The target is a DUF721 domain-containing protein from a Saprospiraceae bacterium, possibly just one domain of it. Its binding site is a largely helical surface where hydrophobic side chains lie among polar and charged ones. The binder is a nanobody, numbered sequentially along its chain rather than by an antibody scheme.

Target sequence: MRKSNDQTLKDVLKEFVEQKKFKTRLSAKKLEALWHELFGALAGQYTEKVVYYNEIMTVHLSSSSLRKELMLNKPLILTQLNSRLKDQQVRDIEFR

Starting nanobody: EVQLVESGGGLVQAGGSLRLSCVASGISLANSINAWYRQPPGNERDWVATIFGSFTAYADSVKGRFTVSRDNAKNTLYLQMNSLEPEDTATYYCWDFLSGIWGQGTLVTVSS

Backbone model:
């Protein structure tokens, strides 16, 4: 009986971890699509990838000068990004 | 009211030059991202150039021939177009990121 409860708890915890990983990947795809919607062809030309982890969105860029300008304007970019989201808020955005 | 108004379009011969202007009212361009797009007859709207602070970027088809600039004191975005080709014929639109607003466009026709 206790052995059965321990295995059930381990299974629930494993399922929770796998669902969290899936939700994180799904959120990254949604955020990447939003990034391209906001910046259009500029994003298409310079964005290498978008990742999302622990409420931080990271945008990898192929231009150091674009990265610098985006970093200087992070509050503006974050506000525009979050204004398009309904059930989720990005806490911070990083440009690498 | 927030408005972007393009001007400077017209008919020009191949190899010629034009300067487009986009005057903003009701918003400041100074800390925004601004872009030029163009729509060739019967085609989709294509990105041309972007300016954002000191950063500028260009579509490959116009690189080296077009220059985007901004005069923050006049609240005006510019596109200097040199060595124009018939393929540059399009309606040119300016765009502002902060407001999400487009201008109504200015027609550029480049003849052979």
């Amino acid at each position: 009986m206790r052995k059965s409860n321990d295995q059930t708890l381990k299974d629930v915890l494993k399922e929770f971890v796998e669902q969290k990983k899936f939700k994180t990947r799904l959120s990254a795809k949604k955020l990447e699509a939003l990034w391209h919607e906001l910046f259009g062809a500029l994003a298409g030309q310079y964005t290498e990838k978008v990742v999302y982890y622990n409420e931080i969105m990271t945008v990898h860029l192929s231009s150091s000068s674009l990265r610098k300008e985006l970093m200087l304007n992070k509050p503006l970019i974050l506000t525009q990004l979050n204004s398009r989201l309904k059930d989720q808020q990005v806490r911070d955005i990083e440009f690498r | 009211e927030v408005q972007l108004v393009e001007s400077g379009g017209g008919l020009v011969q191949a190899g010629g030059s034009l300067r487009l202007s986009c005057v903003a009212s009701g918003i400041s361009l100074a800390n925004s991202i601004n872009a030029w797009y163009r729509q060739p007859p019967g085609n989709e709207r294509d990105w041309v150039a972007t300016i954002f602070g000191s950063f500028t970027a260009y579509a490959d088809s116009v690189k080296g021939r077009f220059t985007v600039s901004r005069d923050n004191a006049k609240n005006t975005l510019y596109l200097q177009m040199n060595s124009l080709e018939p393929e540059d014929t399009a309606t040119y639109y300016c765009w502002d990121f902060l407001s999400g607003i487009w201008g109504q466009g200015t027609l550029v026709t480049v003849s052979s």

All structures and effects described here are predictions from a structural model, plausible but unverified by experiment. Each mutant is built on the working design, the best so far, and compared with it.

The first mutation is A57W, in CDR2, where alanine packs against target Y46. As a result, predicted affinity is lost. The model finds no reliable binding pose, perhaps because tryptophan is too bulky for this spot.

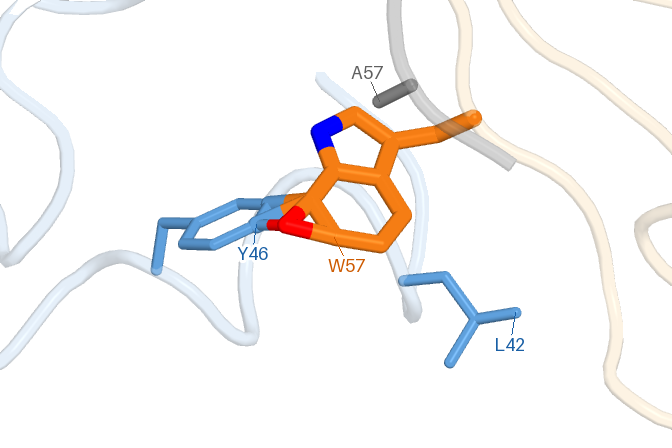
A57W beside target L42 and Y46, with the old side chain gray, the new one orange and target residues blue. Throughout, dashed lines are the polar contacts of just the one model drawn; the discussion ignores those that don't recur across predictions.

Next come F52Q, G53Y and F55W, all in CDR2. F52 rests on target E69, L70 and N73, G53 grazes E69, and F55 contacts L42, Y46, S65 and L66. With these included, the binder is expected to underperform the working design. Its placement becomes uncertain, and no single mutation can be blamed.

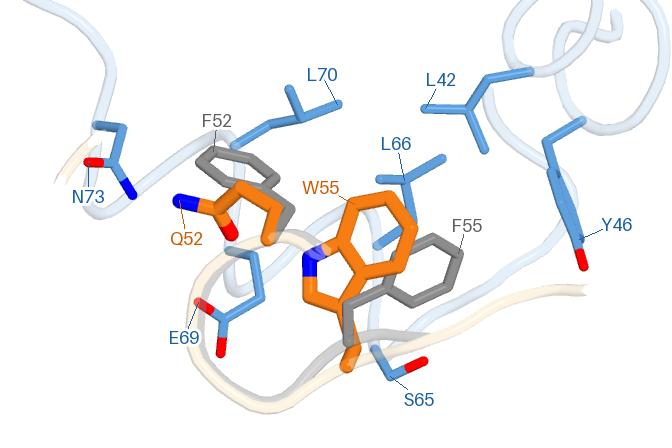
F52Q and F55W overlaid on the earlier pose, near target L42, Y46, L66, E69 and L70.

Another mutant pairs F55L with L98I, replacing the ring against target L42 and Y46 and the CDR3 leucine against L76. Versus the working design, it is predicted to bind worse. No dependable pose emerges although both residues remain hydrophobic, which suggests that shape matters too.

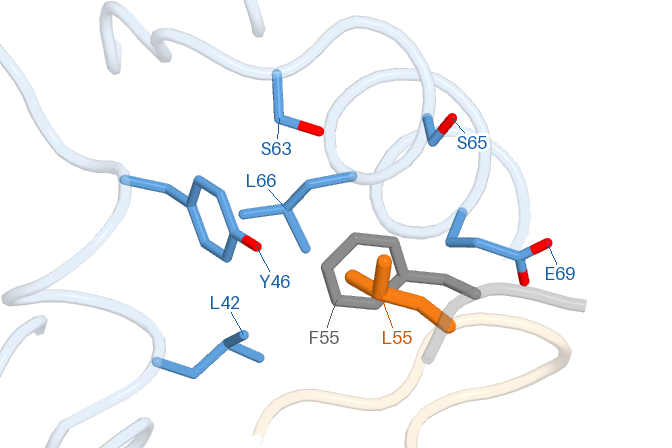
F55L among target L42, Y46, S65 and L66.

F55L is then made alone, at the same contact with target L42, Y46, S65 and L66. Computed affinity falls, again without a trustworthy pose. Leucine probably cannot cover the surface that the flat phenyl ring does.

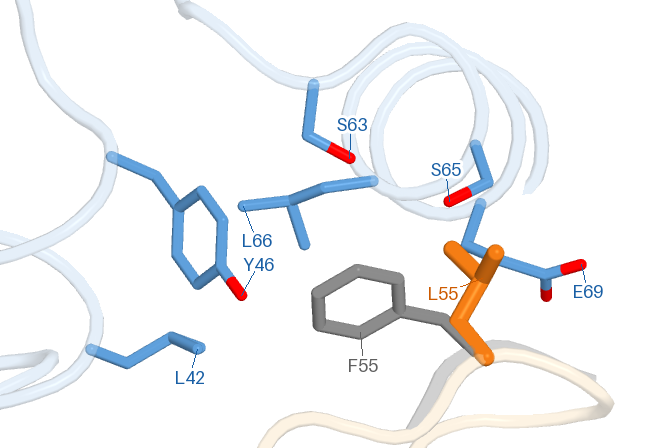
F55L overlaid on the earlier pose, near target L42, Y46, S65 and L66.

G53R and L98R now accompany F55L, putting arginines where the binder brushes target E69 and packs on L76. As long as all three are included, the binder is predicted to trail the working design. The pose is unresolved, and since F55L alone does the same, little can be inferred about the arginines.

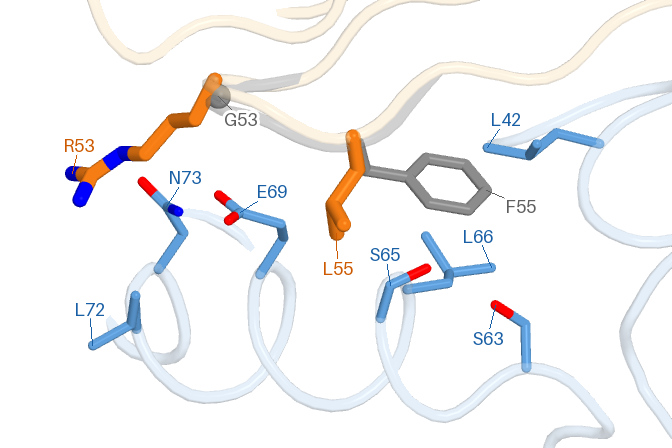
G53R and F55L overlaid on the earlier pose, near target L42, L66, E69 and N73.

G53K on its own gives a long, positive side chain to a position that scarcely reaches target E69. Versus the working design, it binds about equally well in the model. The lysine packs against E69 without forming a salt bridge, which may be why it adds little. Glycine stays.

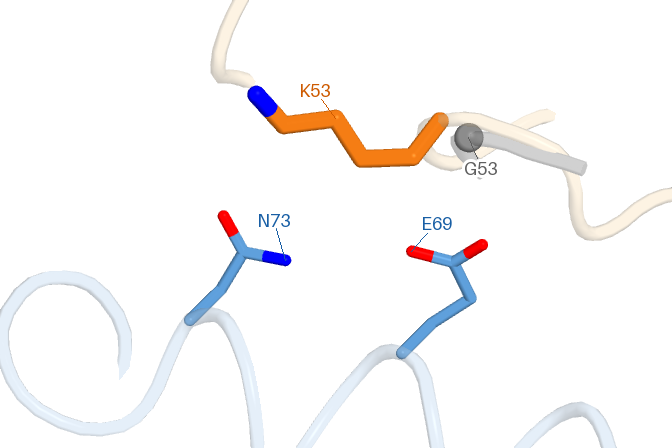
G53K beside target E69 and N73.

F55W alone enlarges the ring lying on target L42, Y46, S65 and L66. As a result, predicted affinity drops, and the binder has no convincing placement. With both leucine and tryptophan faring worse, this patch appears to suit phenylalanine's particular size and shape.

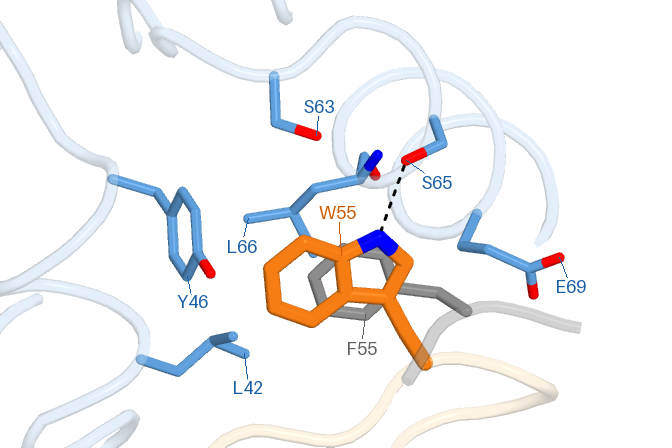
F55W among target L42, Y46, S65 and L66.

T50V and F97R alter a CDR2 contact with target L42 and a CDR3 contact with L38, F39, I77 and Q80. With this pair, the binder is expected to fall short of the working design. No reliable pose is found. A charge among hydrophobic residues could be costly, but so could losing the threonine hydroxyl.

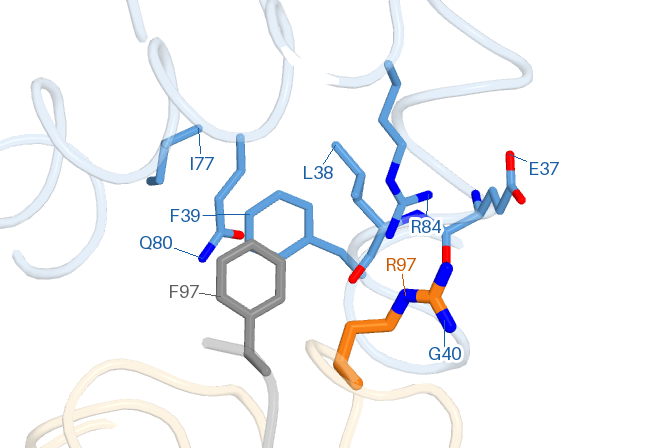
F97R near target L38, F39, I77 and Q80.

I33N changes a CDR1 residue resting on target F39, while A57L enlarges the alanine against Y46. Versus the working design, this mutant is predicted to bind better, and it becomes the new working design. N33 keeps the F39 contact and hydrogen-bonds to the backbone of L38, while L57 packs on A41, L42 and Q45. The pose shifts: binder N31 meets target N73, binder F52 gains F39 and L42, and binder F97 leaves Q80. The hydrogen bond, the added packing or both may be responsible.

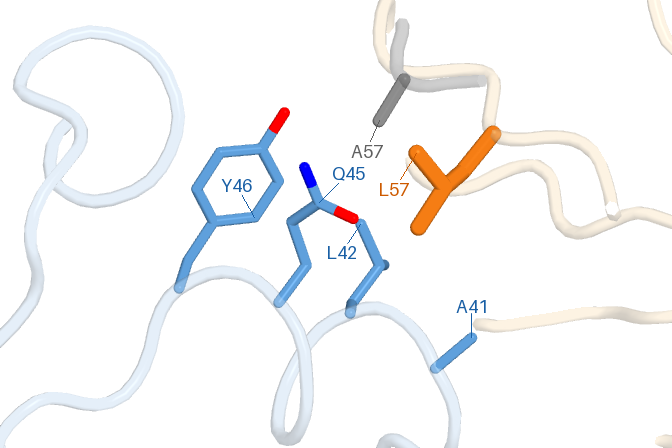
A57L beside target A41, L42, Q45 and Y46.

F52D and L57A follow. F52 now touches target F39, L42, L66, E69 and L70, and L57 covers A41, L42 and Q45. As a result of these mutations, much predicted affinity is lost, along with any dependable pose. Both remove hydrophobic surface, and the aspartate may also repel E69.

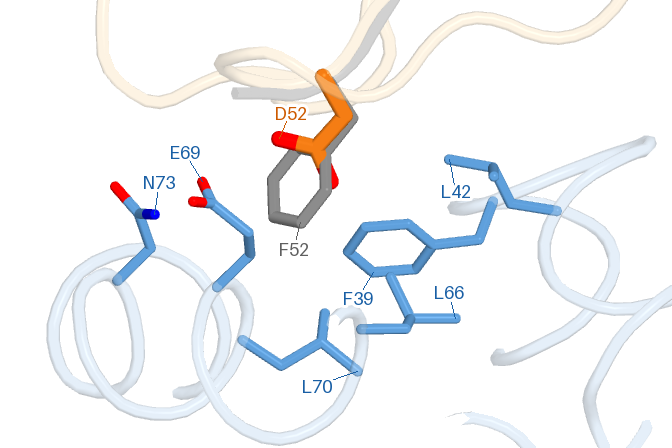
F52D overlaid on the earlier pose, near target F39, L42, L66, E69 and L70.

L98F replaces a leucine that packs on target F39 and L76 and whose backbone hydrogen-bonds to R84. With it included, the binder is expected to outbind the working design by a wide margin, and the mutation is kept. F98 retains those contacts and adds L38 and Q80, though binder F52 loses L66. The larger ring probably fills this hydrophobic patch more completely.

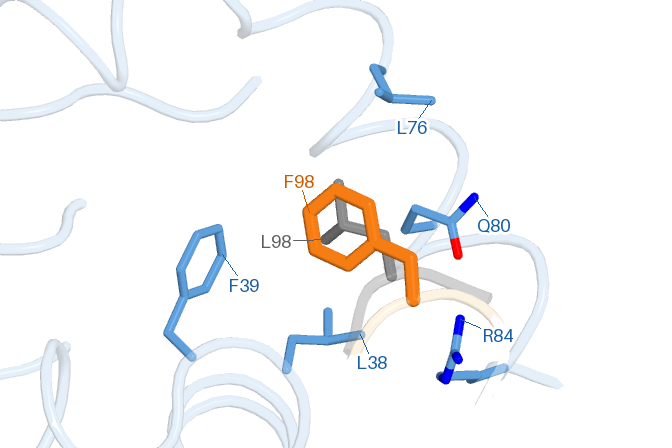
L98F among target L38, F39, L76, Q80 and R84.

L57H and F97Y introduce polar groups where leucine touches target A41, L42, Q45 and Y46 and phenylalanine touches L38, F39 and G40. Versus the working design, modelled binding is about the same, so neither is kept. H57 gives up A41 and Y97 gives up F39, suggesting some tolerance at both positions.

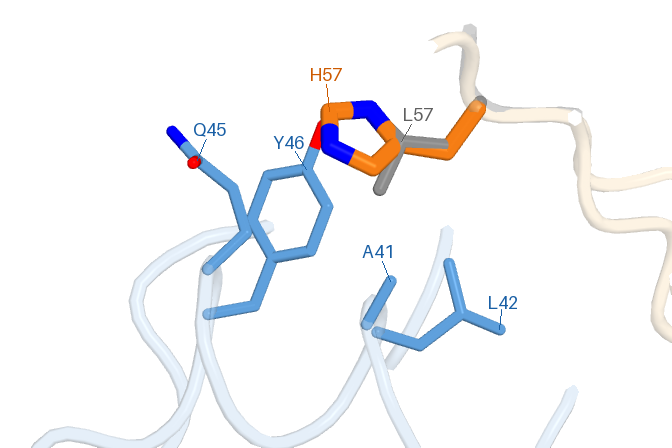
L57H beside target A41, L42, Q45 and Y46.

The next mutant combines N31L in CDR1, where asparagine grazes target N73 and L76, with G100R in CDR3, where glycine has no lasting contact. As a result, predicted affinity is gained, and both are carried forward. L31 only brushes L76, and binder F52 loses L42. R100 forms a salt bridge with target E37, despite lying near the like charge of R84. That bridge is a plausible source of the gain, but neither mutation is tested alone.

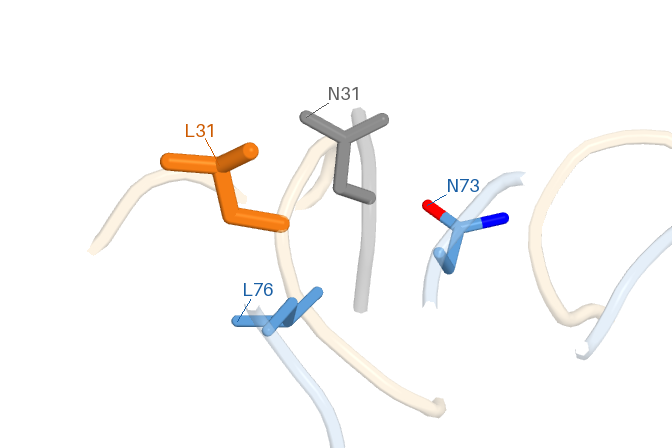
N31L near target N73 and L76.

F97D exchanges the ring on target L38, F39 and G40 for a small acid. With it, the binder is expected to track the working design closely, and the working design stands. D97 touches only L38, so the ring seems dispensable in this pose, perhaps because neighboring F98 also covers L38 and F39.

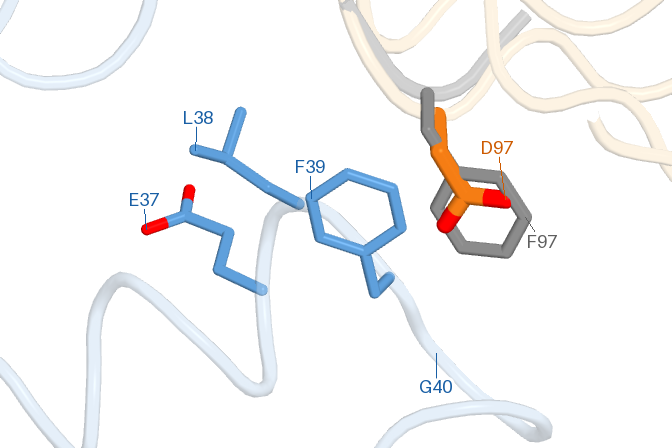
F97D near target E37, L38, F39 and G40.

F97D returns, at the same three target residues, alongside N34T and S99A. Binder N34, in CDR1, has no persistent target contact, and S99, in CDR3, just reaches R84. Versus the working design, the mutant is predicted to bind better, and all three are adopted. D97 again touches L38, neither T34 nor A99 holds a contact, and binder L57 loses A41. These contacts do not explain the gain. Since F97D alone changes little, the other mutations or the combination may act through loop shape.

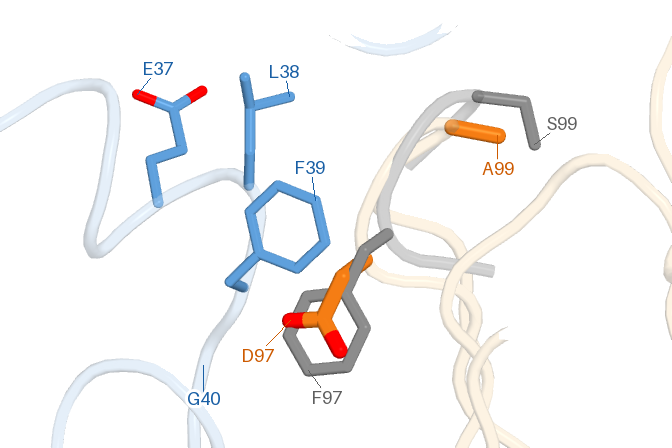
F97D and S99A, with target E37, L38, F39 and G40.

L31F, F52V and F55E are made together. L31 now packs on target L76, F52 on F39, E69, L70, N73 and I77, and F55 on L42, Y46, S65, L66 and E69. As a result, computed affinity falls sharply, and no credible pose remains. Removing two rings and placing an acid near E69 are likely causes, although the mutations cannot be separated.

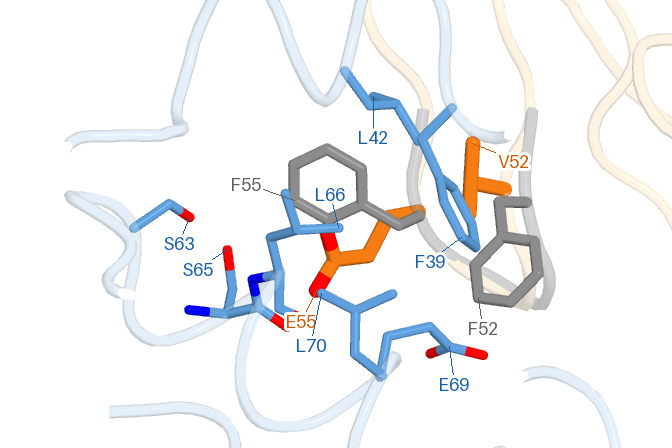
F52V and F55E overlaid on the earlier pose, near target F39, L42, L66, E69 and L70.

The best design overall therefore carries N31L, I33N, N34T, A57L, F97D, L98F, S99A and G100R. It is predicted to bind far better than the starting nanobody, with a confidently modelled interface.

Final nanobody: EVQLVESGGGLVQAGGSLRLSCVASGISLALSNTAWYRQPPGNERDWVATIFGSFTLYADSVKGRFTVSRDNAKNTLYLQMNSLEPEDTATYYCWDDFARIWGQGTLVTVSS

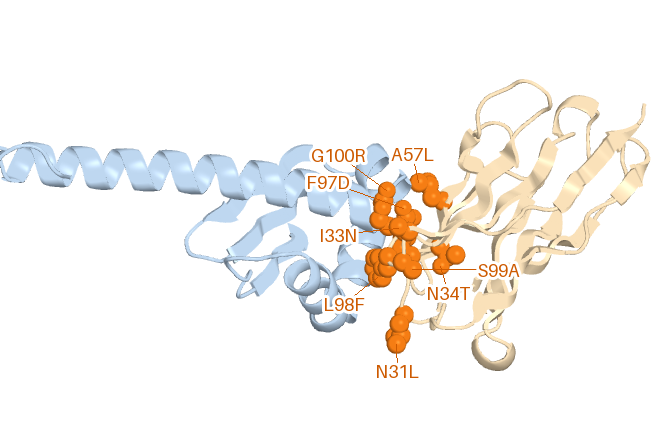
The final complex, with the target pale blue, the binder pale orange and side chains that differ from the start as orange spheres.

For this target, the predictions favor an interface built on three binder phenylalanines: F55 against target L42, Y46 and L66, F52 against F39, L70 and I77, and F98 against L38, F39 and L76. Single mutations support F55 and F98, whereas F52 is only ever changed in combination. Around them, the model favors a medium-sized side chain such as leucine at 57 and polar partners for the target: N33 for the L38 backbone, S54 hydrogen-bonding to E69, and R100 for the charge of E37. Position 53 accepts lysine, and position 97 needs no ring in the final pose. The predictions argue against tryptophan at 57 in the starting pose, against resizing F55 and, less directly, against small or acidic replacements for the CDR2 rings near target E69.